Mutating a nanobody against an archaeal PqqD family protein

The target is a PqqD family protein from Archaea: MELEKLYKKGNVARAEDGSLLLVNDDKVAYSVNEVVIMIWDVCNGISFKELVNVIASSSGEDTAQLKPALEGLINEMVEAKLIEIR

The starting binder is a nanobody, numbered sequentially along its chain: QVQLQESGGGLVQAGGSLRLSCAASGSVGSLGNAGWYRQAPGKQRELVAHSSEGGYTYYADSVKGRFTISRDNAKNTVYLQMNSLKPEDTAVYYCNAIFRDDDGDDDEYWGQGTQVTVSS

Backbone model:
């Protein structure tokens, strides 16, 4: 088991036009799609390696292709205070 | 003091079934993401099943189709139904769960583990 784990922060919301938002604890909202919300939702108490396996299992995508995309997304979510790394 | 307690482990013949339960002792808040891990002798602990707060589930390839994770949020309890058990499933099974407390902070807990032994 890797020592570094991902923890989701914030809440899901909808804008008046029905679009999906993730809102961090500072009340800053980010427009997202359903796939991003699913990835965020599973990122609670699991490692990045485990996240890659979870997403590969659900999508059927090759883990080598998924890793850089997921790493970029996770880094963006950390910057947005929607994920903590511990 | 809060602890997760696993139950339902034991000795079972190959092809049999067991149902593991994981419940918090004490006041914990509400159940968030949870998972089952296992560790066989001489091997690293591995994620077997995961249940997200939003309703997504994951299973390791070695157990897919045979194991089912479920949850009872009202009881803050997580389950693992294990069917068609094989000797390779022999391991200590650990529950991991995150609970949101009254202050809105998440607290992560691990159980002490329950032995599952599958004989041929």
């Amino acid at each position: 088991m890797e020592l570094e784990k991902l923890y989701k922060k914030g809440n899901v919301a909808r804008a008046e036009d029905g679009s999906l938002l993730l809102v961090n604890d500072d009340k800053v909202a980010y427009s997202v799609n359903e796939v991003v919300i699913m990835i965020w939702d599973v990122c609670n108490g699991i490692s990045f390696k485990e996240l890659v396996n979870v997403i590969a299992s659900s999508s059927g995508e090759d883990t080598a292709q998924l890793k850089p995309a997921l790493e970029g997304l996770i880094n963006e979510m950390v910057e947005a205070k929607l994920i903590e790394i511990r | 003091q809060v602890q997760l307690q696993e139950s339902g482990g034991g000795l079972v013949q190959a092809g049999g079934s067991l149902r593991l339960s994981c419940a918090a002792s004490g006041s914990v808040g509400s159940l968030g993401n949870a998972g089952w891990y296992r560790q066989a002798p001489g091997k690293q602990r591995e994620l077997v099943a995961h249940s997200s707060e939003g309703g997504y589930t994951y299973y390791a390839d070695s157990v897919k189709g045979r194991f089912t994770i479920s949850r009872d949020n009202a009881k803050n309890t997580v389950y693992l139904q294990m069917n068609s058990l094989k000797p390779e499933d022999t391991a200590v099974y650990y529950c991991n769960a995150i609970f949101r407390d009254d202050d809105g902070d998440d607290d992560e807990y691990w159980g002490q583990g329950t032995q599952v032994t599958v004989s041929s």

All structures and effects described here come from computation, not from experiment.

The first mutant is N33→K/G55→T/N96→H, with one mutation in each of the binder's CDRs, and its predicted affinity for the target decreases sharply. Binder N33 hydrogen-bonds to the backbone of target D41 and rests against target N44, while binder G55 and N96 only graze the surface. The mutant cannot be placed reliably on the target. A long lysine may fail to reproduce asparagine's short-range bond, although any of the three mutations could be responsible. The starting design remains the incumbent, the best design so far.

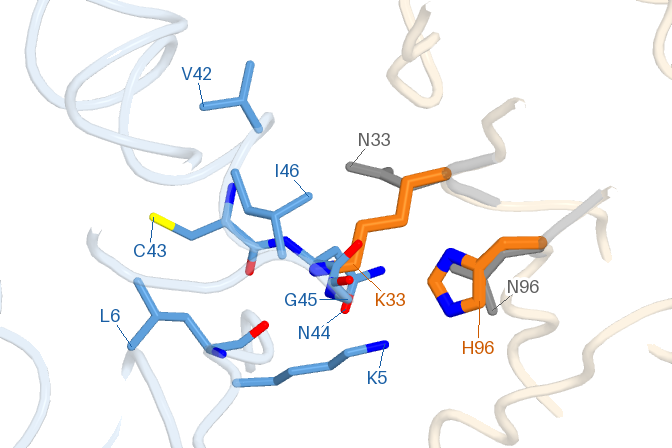
N33→K/N96→H overlaid on the incumbent's pose near target V42, N44 and G45, with old side chains gray, new ones orange and target residues blue. Dashes in these pictures mark polar contacts in a single prediction; the text goes by what most predictions agree on, which may be fewer bonds.

E53→G/Y58→R/I98→T is predicted to be highly unfavorable for binding and is dropped. In the incumbent's CDR2, E53 forms a salt bridge with target K8, and Y58 lies along the target's helical N53, V54 and S57. In CDR3, I98 contacts target Y7 and N44. No dependable complex emerges, perhaps because the mutant gives up a charge pair and makes two packing side chains more polar.

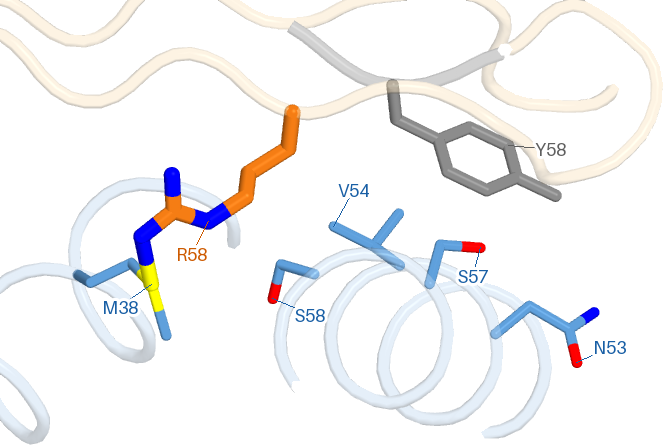
Y58→R beside target N53, V54 and S57.

For H50→F/E53→Y/Y59→R, all in CDR2, the computed call is far worse, so the incumbent stays. Binder F50 packs against target V42 and I46, which histidine only brushes, and position 59 remains peripheral. However, binder Y53 has no salt bridge to target K8, binder S52 loses its packing with target V42, and binder Y58 leaves target N53. The added hydrophobic contact apparently cannot repay these losses.

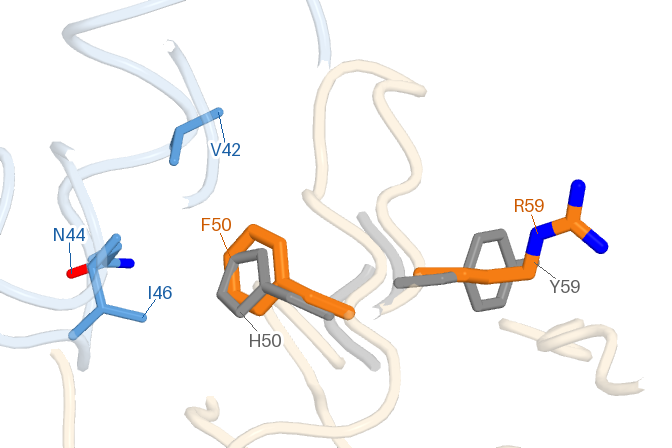
H50→F/Y59→R with target V42, N44 and I46.

With the incumbent as the baseline, S52→R/E53→K/D106→S greatly lowers predicted affinity and is discarded. The small S52 of CDR2 hydrogen-bonds to target D41 and fits against it and target V42, whereas D106 in CDR3 makes little contact. The mutant's placement is uncertain, but arginine could crowd the serine's site, and binder K53 would bring a positive charge toward target K8.

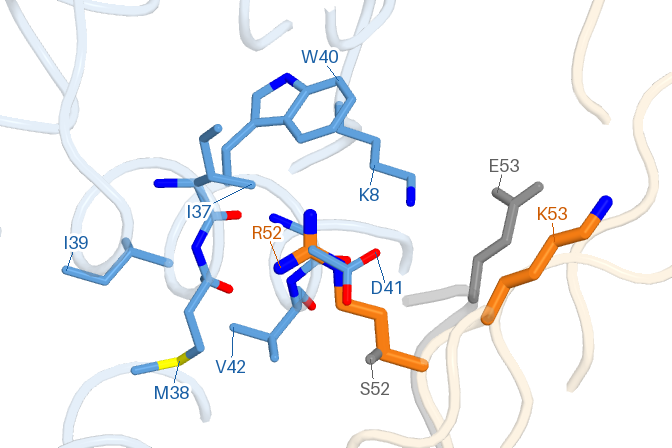
S52→R/E53→K overlaid on the incumbent's pose near target K8, D41 and V42.

Set against the incumbent, S52→G/N96→E/E108→I shows far inferior modelled binding and is not kept. Glycine removes the hydroxyl that bonds to target D41. In CDR3, isoleucine cannot make the hydrogen bond from binder E108 to target Y7, and binder E96 puts a charge near target G45. Lost polar bonds are a plausible cause, though there is no trustworthy mutant structure to check.

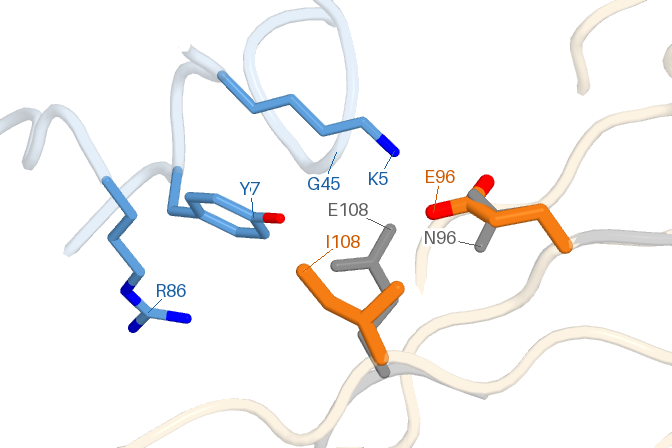
E108→I/N96→E overlaid on the incumbent's pose near target K5, Y7 and G45.

Carrying E53→K/G54→E/Y56→S in CDR2, the binder is expected to bind much less readily, and the incumbent stands. Binder G54 bonds to target D41 through its backbone, and binder Y56 covers target M38. The new contacts cannot be established, but the old geometry would put like charges near both target K8 and D41, and would leave the methionine without its aromatic partner.

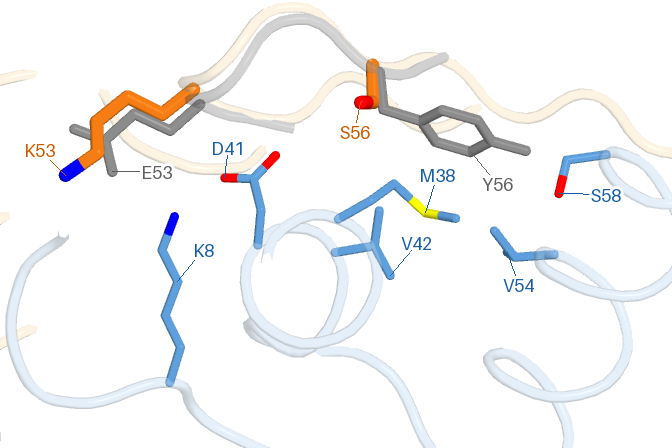
Y56→S/E53→K overlaid on the incumbent's pose near target K8, M38 and D41.

The G54→A/G55→P/Y56→E mutant's predicted affinity decreases steeply, and it is set aside with its binding geometry unresolved. Two adjacent glycines give CDR2 backbone freedom that proline in particular restricts, which might disturb the bond to target D41. Charged glutamate also seems a poor substitute for tyrosine against the nonpolar target M38.

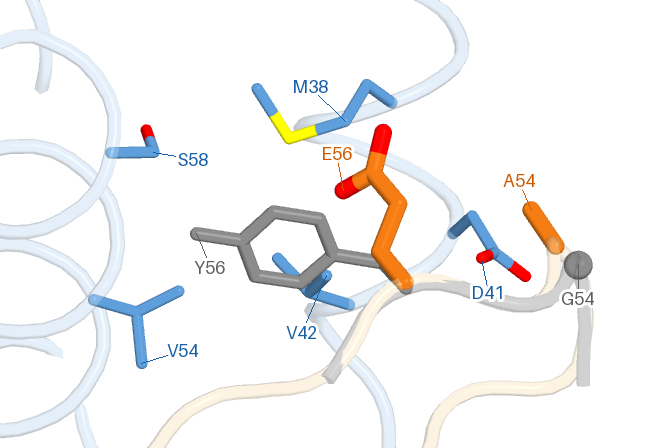
Y56→E/G54→A overlaid on the incumbent's pose near target M38, D41 and V42.

N33→S/D106→E, in CDR1 and CDR3, is computed to be strongly unfavorable for binding and is not retained. Both mutations look conservative, yet no convincing complex results. Serine may be too short to reach the backbone of target D41, while glutamate lengthens an acidic side chain that only skims target K8 and N44. Their effects cannot be separated.

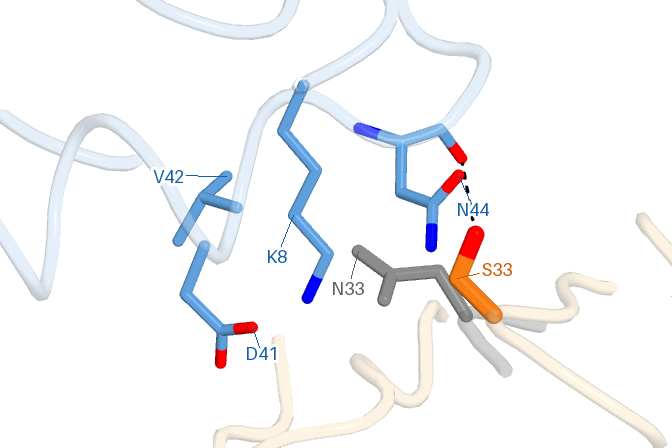
N33→S beside target D41, V42 and N44.

For Y58→H/E108→I, the predicted call is much worse, leaving the incumbent in place. Histidine offers the target helix at V54 and S57 a smaller, more polar ring, and isoleucine again removes the CDR3 carboxylate that bonds to target Y7. Either loss might matter, but the mutant's orientation is too uncertain to tell.

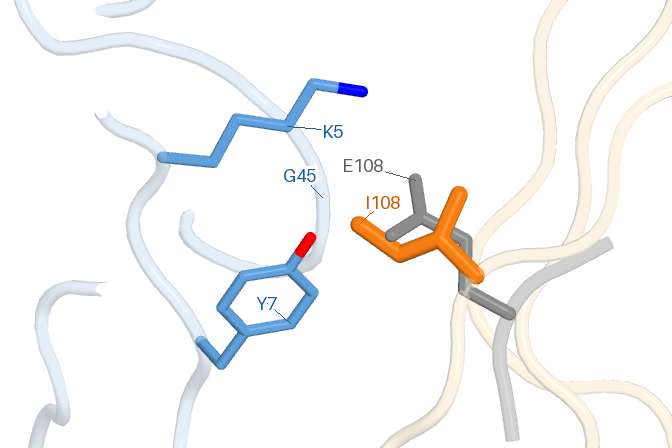
E108→I overlaid on the incumbent's pose near target K5, Y7 and G45.

Relative to the incumbent, H50→M/G54→N/E108→Y lowers modelled affinity drastically and is rejected. Binder H50 lightly touches target V42, N44 and I46, and the bond from binder G54 to target D41 uses backbone that asparagine also has. The clearest chemical loss is the acid beside target Y7, though without a reliable complex the contacts do not settle the cause.

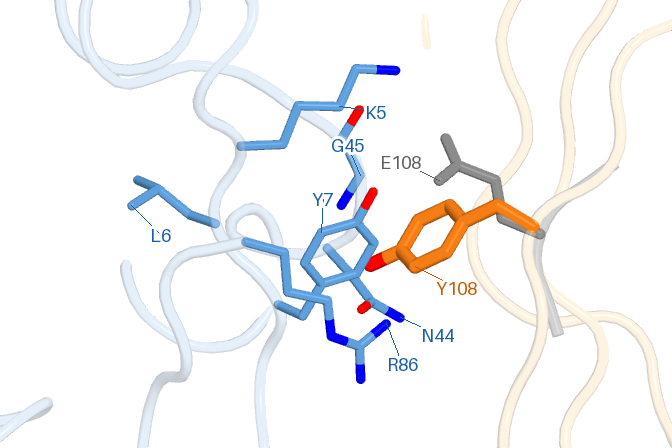
E108→Y overlaid on the incumbent's pose near target K5, Y7 and N44.

When S52→E/Y58→E/Y59→Q is compared with the incumbent, its predicted binding is far inferior, and it goes no further. No clear docking arrangement appears. Binder E52 would replace a hydrogen-bond donor with a negative charge beside target D41, which probably repels it, and binder E58 lacks the broad ring that covers target V54. Binder position 59 has little contact to lose.

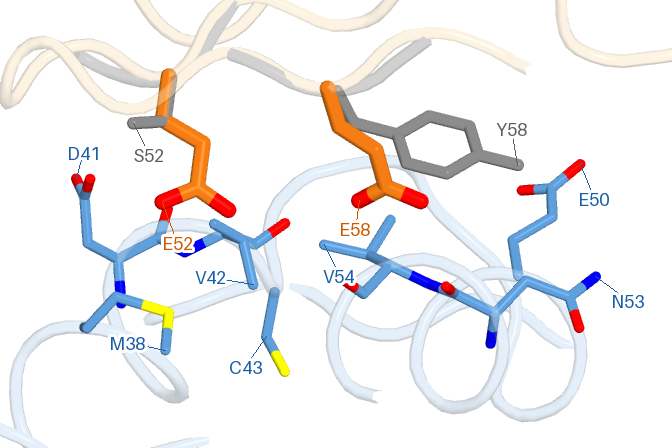
Y58→E/S52→E overlaid on the incumbent's pose near target D41, V42, N53 and V54.

With E53→Y/Y56→L, the binder is predicted to bind far less readily, so neither mutation is kept. Tyrosine cannot form the salt bridge to target K8, and leucine, though hydrophobic, may fit target M38 less well than a flat ring does. Both readings rest on the incumbent's contacts, because the mutant's are undetermined.

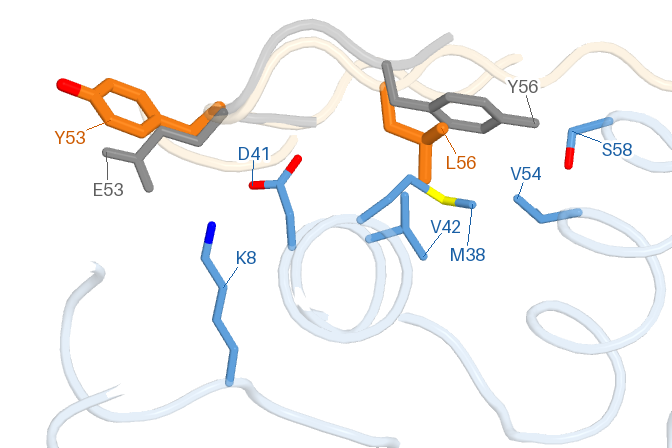
Y56→L/E53→Y overlaid on the incumbent's pose near target K8, M38 and D41.

The G32→Q/I98→V/D106→N mutant's predicted affinity increases greatly, and it becomes the incumbent. In CDR3, where D106 hardly engages, N106 hydrogen-bonds to target N44 and the backbone of target K8, and its own backbone bonds to target R86. An amide can donate hydrogen bonds as a carboxylate cannot, which may explain the fit. The smaller binder V98 keeps target N44 but releases target Y7, and Q32 in CDR1 just reaches target N44.

Elsewhere, binder N33 gains a hydrogen bond to target N44, and framework Y37 bonds to and packs against target E50, while binder Y58 loses target N53. The richer polar network is a likely source of the gain, but no single mutation can take the credit.

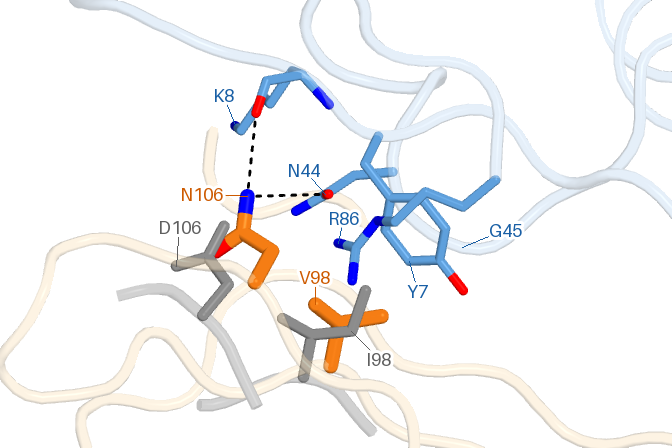
I98→V/D106→N among target Y7, K8, N44 and R86.

G54→L/D105→R, added to this new incumbent, is predicted to be favorable for binding, and both mutations are carried forward. L54 in CDR2 keeps the backbone bond to target D41 and adds packing against it. In CDR3, D105 only brushes target K9, whereas R105 lies against target R86 despite their like charges. Binder R100 gains a hydrogen bond to target N11, binder Y56 exchanges target V42 for D41, and binder N106 now packs against target N44 instead of bonding to it. The added contact seems to outweigh any repulsion.

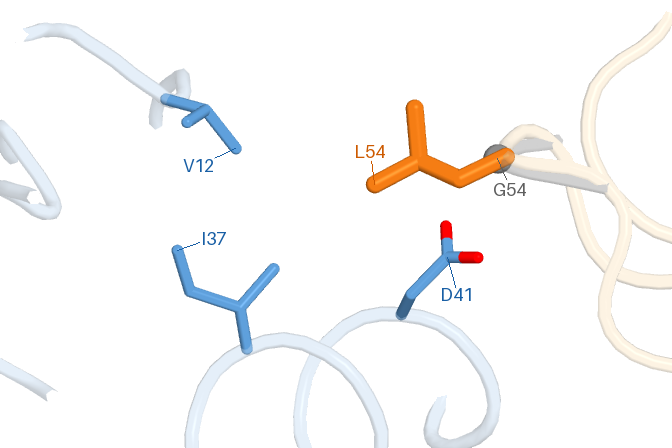
G54→L beside target V12, I37 and D41.

For Y58→V/E108→G, the computed call is far worse, and the incumbent holds. In that incumbent, E108 forms a salt bridge with target K5 and packs against target K5 and Y7, while Y58 covers target V54 and S57. Both smaller replacements scarcely reach the target, and the binder shifts. Framework Y37 leaves target E50 for I46, binder N33 loses its packing with target N44 but gains a bond to target D41, and framework Q44 meets target K49. This suggests that one or both original side chains help hold the binder's orientation.

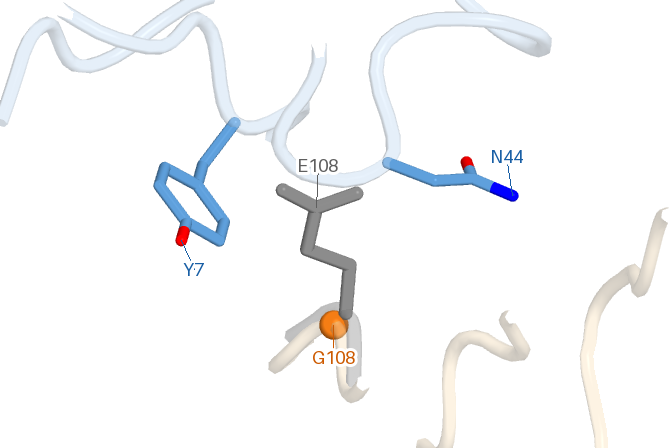
E108→G near target Y7 and N44, with the incumbent overlaid on the mutant's pose.

With the incumbent as the baseline, L54→F/E108→D keeps predicted affinity about level and is not adopted. Binder F54 retains its contacts with target D41 and also reaches target V12, I37 and W40. Binder D108 preserves the packing and the salt bridge to target K5, and adds a hydrogen bond to target Y7. The contacts do not explain why these additions bring no gain.

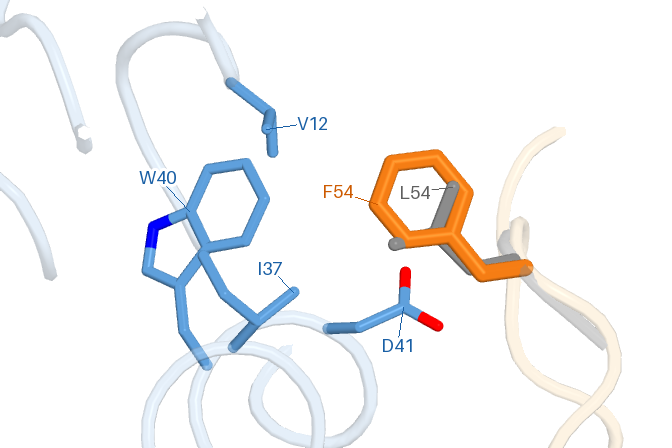
L54→F among target V12, I37, W40 and D41.

The best design overall carries G32→Q/G54→L/I98→V/D105→R/D106→N. Its interface is modelled with confidence, and it is predicted to bind far better than the starting design.

Its sequence is: QVQLQESGGGLVQAGGSLRLSCAASGSVGSLQNAGWYRQAPGKQRELVAHSSELGYTYYADSVKGRFTISRDNAKNTVYLQMNSLKPEDTAVYYCNAVFRDDDGRNDEYWGQGTQVTVSS

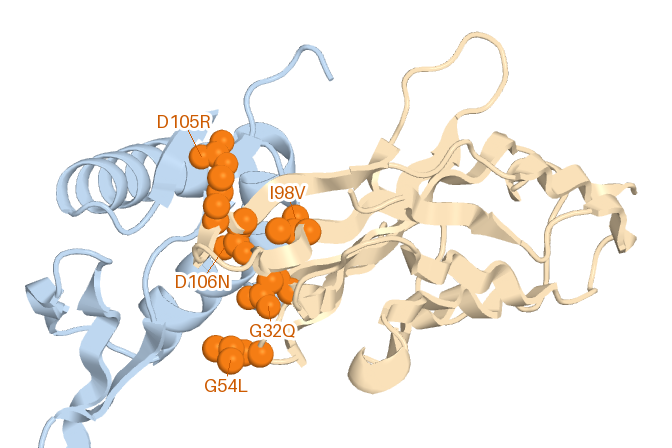
The whole final complex, with the target pale blue, the binder pale orange and side chains that differ from the start as orange spheres.

The predictions favor a binder that surrounds target D41 and N44 with compact polar groups: asparagine at binder position 33, serine at 52, and a neutral amide at 106 that also reaches the backbones of the target's strand region at K8. They favor acids at binder positions 53 and 108, opposite target K8 and K5, with either glutamate or aspartate serving at 108. Tyrosines at binder positions 56 and 58 cover the helical surface at target M38, V54 and S57, supported by framework Y37 and L47 at target E50. Binder position 54 accepts leucine or phenylalanine, valine suffices at 98, and binder R105 and D107 engage target R86.

The predictions disfavor combinations that put bulky or charged residues at binder position 52, replace the binder's N33, remove either lysine-facing acid, or shrink or charge those two tyrosines. Because every mutant combines several mutations, these preferences for individual positions remain inferences.